Designing a minibinder against a DUF2118 domain-containing protein

The surface that this binder covered on its target, a DUF2118 domain-containing protein from Thermoprotei, had two characters. A helical stretch near the N-terminus offered mostly aliphatic and aromatic side chains, while nearby strands and loops mixed hydrophobic patches with charges and backbone groups available for hydrogen bonding.

Target sequence: MGLTAKVREYLKDITNYYKGTTCYLVSTTSVETTLTVGNINSFEKVECIDIKNFISGGLLEKELVVCNERISKCILVLNGAKVDVVEVRGYEVLLHVDEALSVREGDVLAYIVTSKGELRKFKSVRSGYVILIEEVIDKPQGYMIYLADGEYVREVK

Starting binder, 83 residues: HEETEEERRERNREEFRSQVRFQIKQVALAFLESGDLNILRDFLKRLRELEESADLTEDQREVVGSLIERFQEFLEEVEEELQ

Backbone model:
Amino acid sequence: MGLTAKVREYLKDITNYYKGTTCYLVSTTSVETTLTVGNINSFEKVECIDIKNFISGGLLEKELVVCNERISKCILVLNGAKVDVVEVRGYEVLLHVDEALSVREGDVLAYIVTSKGELRKFKSVRSGYVILIEEVIDKPQGYMIYLADGEYVREVK
Amino acid sequence: HEETEEERRERNREEFRSQVRFQIKQVALAFLESGDLNILRDFLKRLRELEESADLTEDQREVVGSLIERFQEFLEEVEEELQ
Repeated sequence: MGLTAKVREYLKDITNYYKGTTCYLVSTTSVETTLTVGNINSFEKVECIDIKNFISGGLLEKELVVCNERISKCILVLNGAKVDVVEVRGYEVLLHVDEALSVREGDVLAYIVTSKGELRKFKSVRSGYVILIEEVIDKPQGYMIYLADGEYVREVK
Repeated sequence: HEETEEERRERNREEFRSQVRFQIKQVALAFLESGDLNILRDFLKRLRELEESADLTEDQREVVGSLIERFQEFLEEVEEELQ
């Protein structure tokens, strides 16, 4: 077994299936005008995959909070944010990013491992915040990574 | 249904475990890209320092200890492959 295969096997062992991202819809009729860590739980929870239903013409039509427990980070995504969708597919795709992380142009989003064990980098062509990662089951499998324009994103404390 | 004390304790354990696993994932990917064993060795040292930290609860310390054991096994397998 080659070195790359050992690393991949270990990654599968340690990354199994913990759901650490929670998504909220911010109500415009809320009596709270300041978003804090203490009041995020009062907003309506939505399934994070449903965020894509709030995107029309590449623009987010709802105000959202995305909280990623794996990195202890929440972001507020304002209504009107431009959202670009980046698709990465291959024989095996190893994500380098996670929800609520910012990326810059040139940052590695994922590694693609070919059937012959070659490692290729998949880099971002733009800057933004990851607001959703959708697993794509169709062959070849991979991910759709949703990047929101950083001008419309606020980190929540 | 309100969350019981045991359910809350288990949720906190799993949340903390996922946080450490995320760090391990990033380290393993950095190693995969570079081939530099010192990335893994340095991170094992950091995990041991975390395990000794006064800031951890007893549950968190147990989680770190289990992850150290598994990470050390992984490092040993990698070292054997390179010999």

All structures and binding outcomes described here came from computation, and none from measurement. The binder met the target with its first and third helices. Each round made one or two changes to the parent, meaning the best binder so far, and was judged against it.

Round 1. Changing leucine 29 to tyrosine, in helix 1, was predicted to be very damaging. The leucine had nestled among target Leu11, Leu94, His96 and Tyr111, whereas the variant could not be placed on the target with confidence. That enclosed site probably lacked room for a long aromatic side chain with a polar tip.

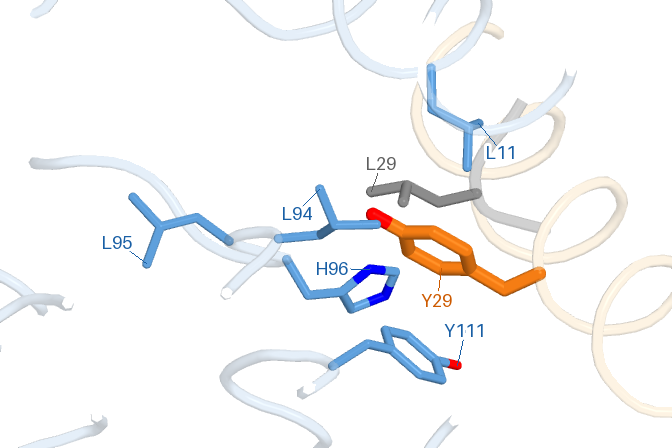
Leucine 29 to tyrosine, with the old side chain in gray, the new one in orange, and target Leu11, Leu94, Leu95, His96 and Tyr111 in blue. In every panel, a dashed line is a polar contact in that particular model; the description keeps to bonds found in a majority of the models.

Round 2. Glutamate 14 to tyrosine and phenylalanine 31 to leucine, both in helix 1, together ranked far worse. In the parent, Glu14 lay against target Tyr18, and Phe31 covered target Leu3 and Val7. No reliable complex emerged for the variant. Added bulk at one site or reduced coverage at the other could have been responsible.

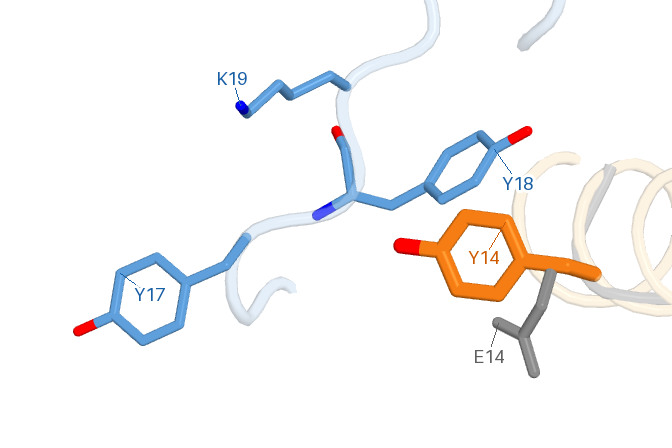
Glutamate 14 to tyrosine, overlaid on the parent's pose, near target Tyr17, Tyr18 and Lys19.

Round 3. Glutamate 14 to aspartate with arginine 21 to glutamate, in helix 1, was predicted to be tolerated, ranking about level with the parent. Asp14 still touched target Tyr18. Arg21 had hydrogen bonded to the backbone of target Ile14, while Glu21 only grazed that region. Binder Arg70 left target Tyr10 and gained a hydrogen bond to the backbone of target Asp13, perhaps offsetting the loss. Neither change was kept.

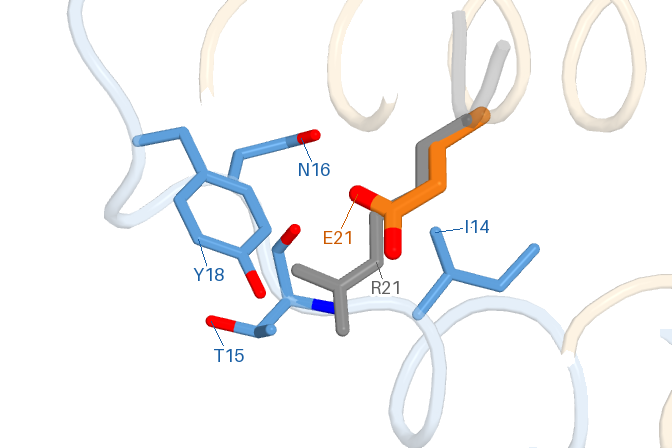
Arginine 21 to glutamate, beside target Ile14, Thr15, Asn16 and Tyr18.

Round 4. With glutamate 81 changed to lysine, in helix 3, the design underperformed in silico. Glu81 had rested against target Leu3 and Lys6; Lys81 instead hydrogen bonded to the backbone of target Met1. A positive charge may have been unwelcome beside Lys6, and a new salt bridge between that lysine and binder Glu77 apparently did not compensate.

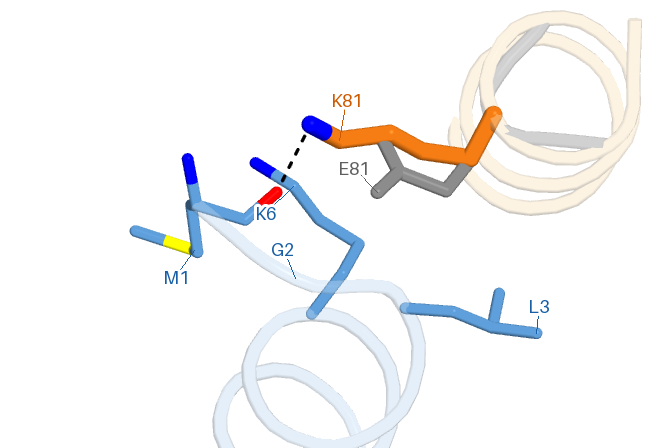
Glutamate 81 to lysine, with target Met1, Gly2, Leu3 and Lys6.

Round 5. Phenylalanine 71 to leucine plus phenylalanine 74 to isoleucine made the design far less likely to bind, by the model. Both helix 3 rings had pressed against target Tyr10, with Phe74 also reaching target Val7, and the variant had no dependable placement. Smaller aliphatic groups probably covered the tyrosine poorly, though the two effects could not be separated.

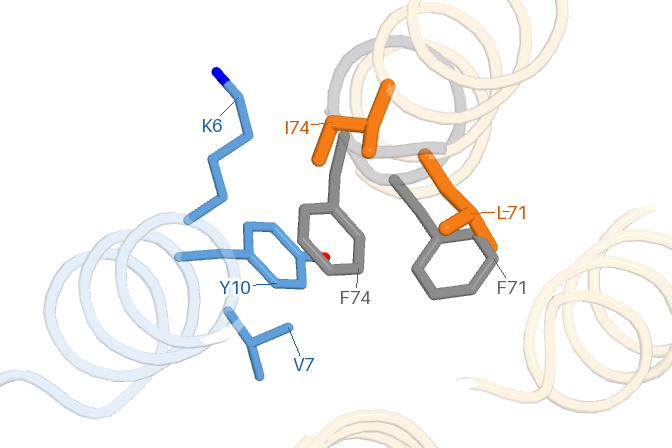
Phenylalanine 71 to leucine and phenylalanine 74 to isoleucine, overlaid on the parent's pose, with target Lys6, Val7 and Tyr10.

Round 6. Glutamate 14 to serine, made alone, ranked worse. Serine touched target Tyr18 as glutamate had, so the contacts did not explain the decline. Since aspartate was tolerated in round 3, a negative charge here may have helped.

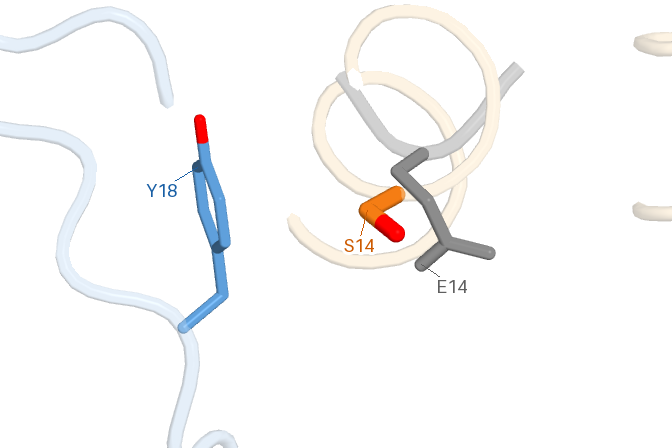
Glutamate 14 to serine, next to target Tyr18.

Round 7. The change of glutamate 33 to leucine, in helix 1, was predicted to be severely damaging. Glu33 had lain against target Tyr111 and Lys121, hydrogen bonding to the first and forming a salt bridge with the second. Leucine could supply neither polar interaction, which likely explained why the model found no convincing bound arrangement.

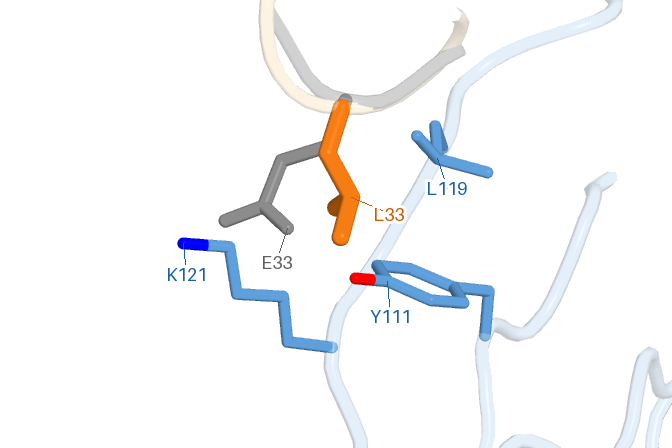
Glutamate 33 to leucine, overlaid on the parent's pose, with target Tyr111, Leu119 and Lys121.

Round 8. Glutamine 26 to serine, in helix 1, underperformed badly in silico. The glutamine had hydrogen bonded to the backbone of target His96, and with serine the binder's position became uncertain. Serine was presumably too short to span the gap, and it is also less favorable in a helix.

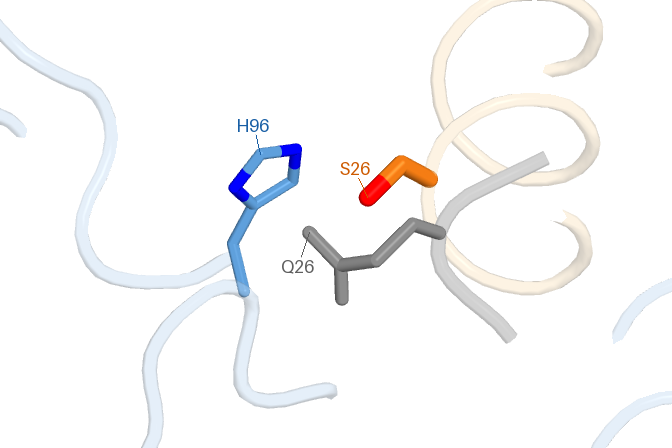
Glutamine 26 to serine, beside target His96.

Round 9. Changing phenylalanine 74 to tryptophan gave a design that ranked far worse. The larger ring kept the contacts with target Val7 and Tyr10 and added a hydrogen bond to the backbone of target Lys6, while binder Leu82 reached target Leu3. These gains did not account for the result, although the extra bulk may have strained the fit.

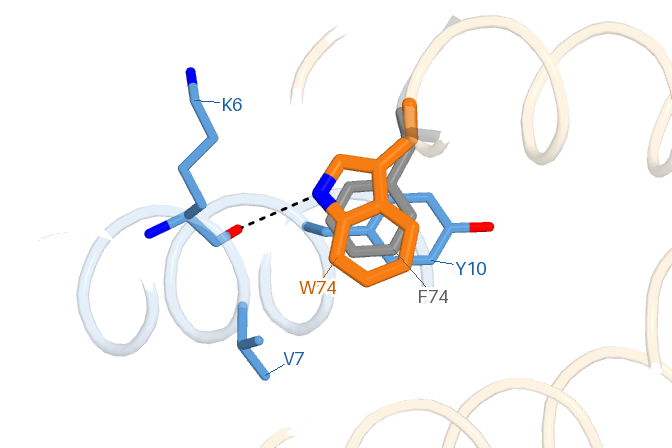
Phenylalanine 74 to tryptophan, with target Lys6, Val7 and Tyr10.

Round 10. After glutamate 14 to aspartate and arginine 70 to leucine, the binder was much less likely to bind, by the model. Its Glu14 had touched target Tyr18, and its Arg70, in helix 3, had leaned on target Tyr10 and formed a salt bridge with target Asp13. No trustworthy complex was obtained. Because Asp14 was tolerated in round 3, losing the arginine seemed the likelier cause, but that change was not tested alone.

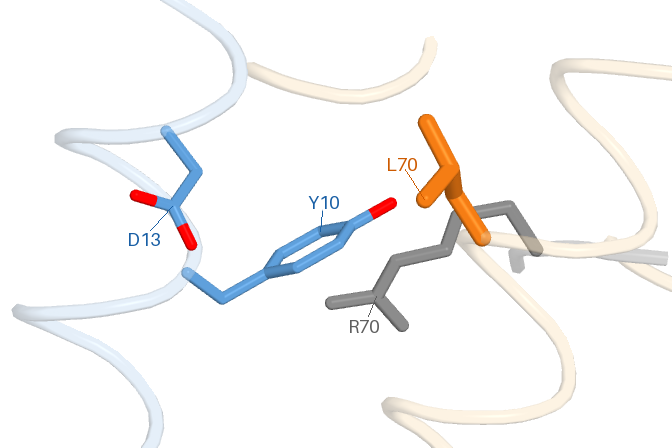
Binder arginine 70 to leucine, near target Tyr10 and Asp13.

Round 11. Leucine 32 to histidine, in helix 1, was predicted to be highly damaging. Leucine had fitted among target Thr4, Val7 and Leu119, whereas the variant had no well-defined position on the target. A polar ring was probably a poor match for this largely nonpolar patch.

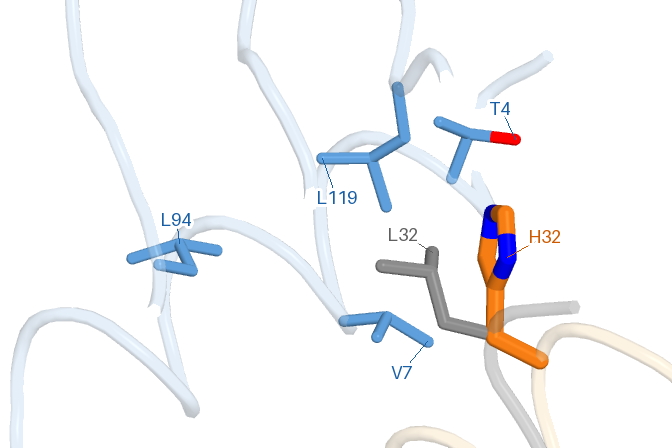
Leucine 32 to histidine, among target Thr4, Val7, Leu94 and Leu119.

Round 12. Glutamate 15 to aspartate, paired with glutamine 19 to methionine in helix 1, ranked far worse. Glu15 had sat against the like-charged target Glu69. Gln19 had touched target Arg70 and hydrogen bonded to target Ser72 and the backbone of Glu69. The variant could not be reliably placed, plausibly because methionine gave up those bonds while aspartate preserved the repulsion.

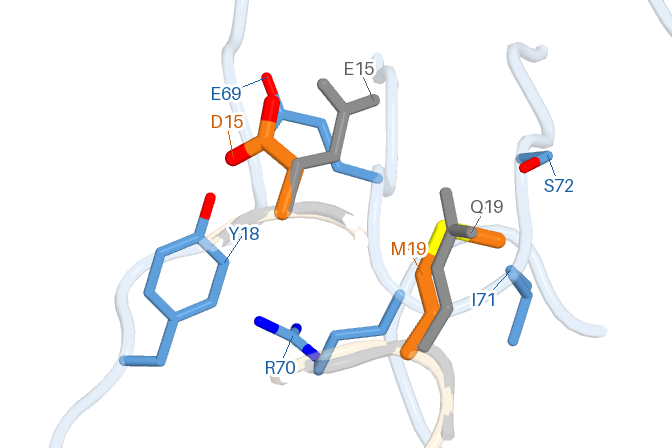
Glutamate 15 to aspartate and glutamine 19 to methionine, overlaid on the parent's pose, with target Tyr18, Glu69, Arg70 and Ser72.

Round 13. Isoleucine 24 to valine, in helix 1, underperformed by a wide margin in silico. Valine still met target Tyr10 and Ile14, and binder Phe22 gained target Leu101, but binder Glu15 and Gln19 lost their contacts with target Glu69. Removing a single carbon may have altered how the whole helix sat.

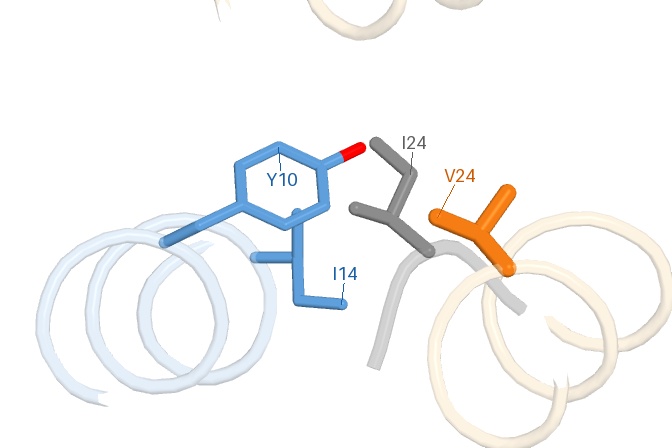
Isoleucine 24 to valine, with target Tyr10 and Ile14.

Round 14. Serine 18 to glycine with phenylalanine 31 to methionine, in helix 1, was predicted to be strongly damaging. Ser18 had brushed target Tyr18 and Arg70, and glycine brushed only the latter. Met31 kept target Leu3 but lost Val7. Binder Phe22 and Leu32 gained hydrophobic contacts, while Glu15 and Gln19 lost contacts with the target's Glu69–Arg70 loop. Either glycine's flexibility or the missing ring could have unsettled the helix.

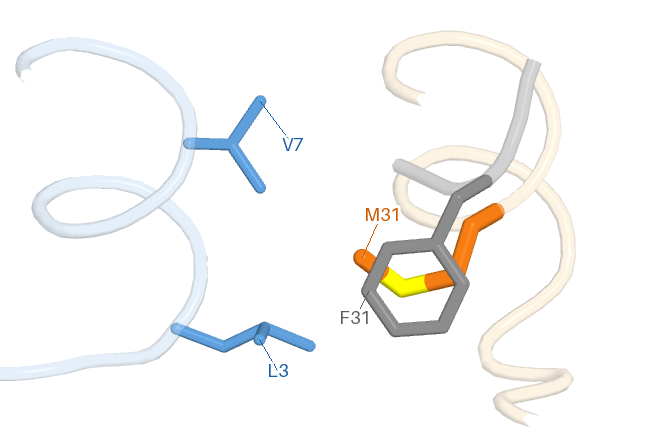
Phenylalanine 31 to methionine, beside target Leu3 and Val7.

Round 15. Serine 18 to alanine and phenylalanine 22 to tryptophan, in helix 1, together outperformed the parent in silico. Ala18 settled against target Tyr18, which serine had only skimmed. Trp22 kept target Ile71 and Asp98, exchanged target Arg70 for Leu101, and hydrogen bonded to Asp98. Binder Gln26 lost its bond to the backbone of target His96, and binder Leu29 left target Leu11. Alanine's preference for helices and the indole's broad face and polar NH may each have helped. Both changes were carried into the new parent.

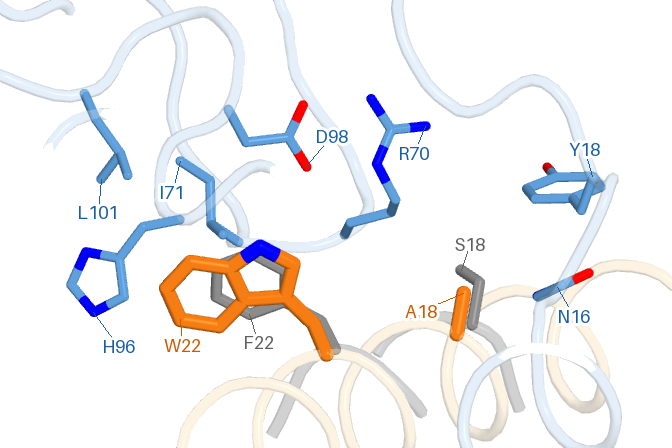
Serine 18 to alanine and phenylalanine 22 to tryptophan, with target Tyr18, Arg70, Ile71, Asp98 and Leu101.

Round 16. Glutamine 26 to proline and alanine 28 to leucine, in helix 1, ranked far worse than that parent. Gln26 had still hydrogen bonded to target His96, whereas proline made no lasting contact. Leu28 added target Tyr10 to alanine's contact with Leu11. Among other shifts, binder Glu14 left target Tyr18, and binder Leu29 traded target Leu94 for Leu11. Proline may have distorted the helix, or leucine may have crowded the interface.

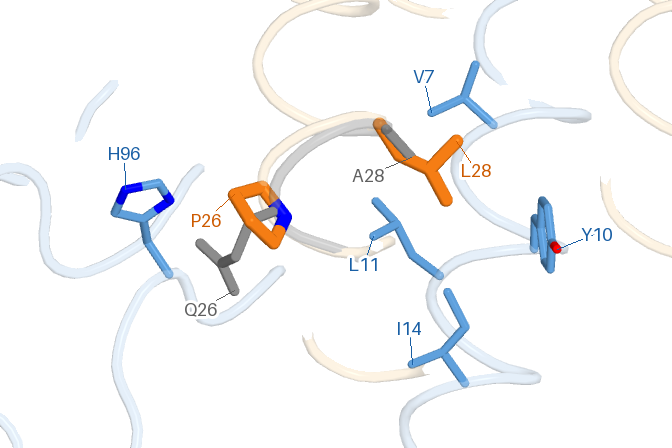
Glutamine 26 to proline and alanine 28 to leucine, with target Tyr10, Leu11 and His96.

Round 17. Changing glutamate 15 to isoleucine made the design more likely to bind, by the model. Isoleucine stayed against target Glu69 without the clash of negative charges, and it also reached target Tyr18. Relief of repulsion and added nonpolar contact probably both contributed. This design became the parent, retaining Ala18 and Trp22.

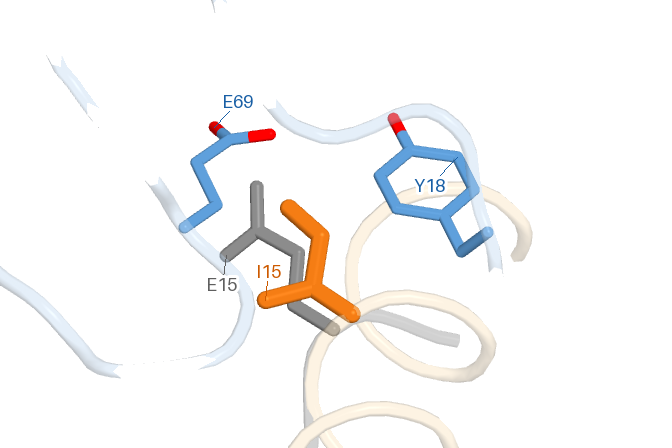
Glutamate 15 to isoleucine, with target Tyr18 and Glu69.

Round 18. Arginine 21 to glutamate plus isoleucine 24 to threonine was predicted to be damaging. Arg21 had rested on target Ile14, while Glu21 touched and hydrogen bonded to target Asn16. Thr24 kept isoleucine's contacts with target Tyr10 and Ile14. Rounds 3 and 13 suggested that the smaller, more polar threonine was the costlier change, though it was not isolated. The parent was retained.

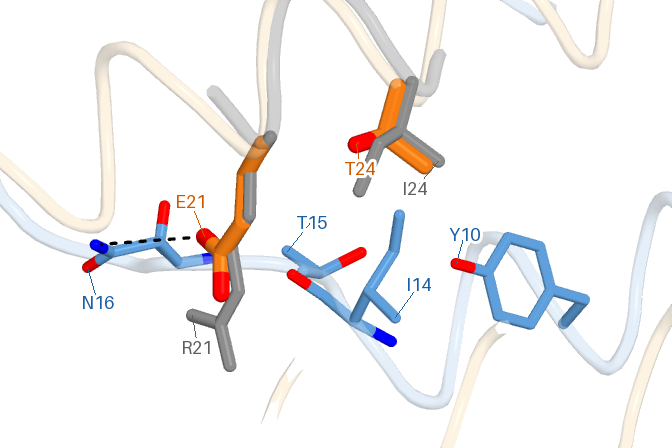
Arginine 21 to glutamate and isoleucine 24 to threonine, with target Tyr10, Ile14, Thr15 and Asn16.

The best design overall came from round 17 and combined glutamate 15 to isoleucine, serine 18 to alanine and phenylalanine 22 to tryptophan. It ranked far better than the start, with a confidently predicted interface. In its modelled complex, Trp22 lay against target Ile71 and Leu101 without the hydrogen bond to Asp98, so that bond may have been dispensable.

Final binder: HEETEEERRERNREIFRAQVRWQIKQVALAFLESGDLNILRDFLKRLRELEESADLTEDQREVVGSLIERFQEFLEEVEEELQ

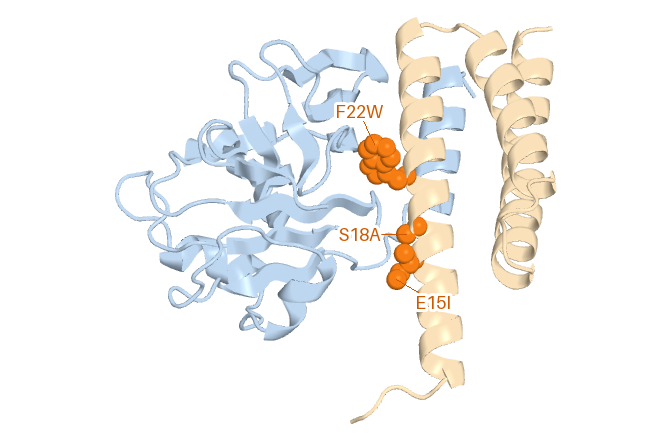
The whole final complex, with the target in pale blue, the binder in pale orange, and the side chains that differ from the start as orange spheres.

Against this target, the predictions favored a closely fitted hydrophobic center. Binder Ile24, Phe31, Phe71 and Phe74 covered the target helix around Val7, Tyr10 and Ile14, while binder Leu29 and Leu32 reached the neighboring strands. Around that center they favored long polar side chains with matching partners: Gln19 for target Glu69 and Ser72, Gln26 for target His96, Glu33 for target Tyr111 and Lys121, Arg70 for target Asp13, and Glu81 near target Lys6. The gains came with nonpolar residues at binder positions 15 and 18, beside target Tyr18, and tryptophan at 22. Evidence for positions 18, 19, 22, 31, 70 and 71 came only from paired changes and was less certain. The predictions argued against shrinking the central hydrophobic residues, enlarging positions 29 or 74, putting a polar ring at 32, removing the salt bridges, placing like charges beside target Glu69 or Lys6, and, more tentatively, introducing glycine or proline into helix 1.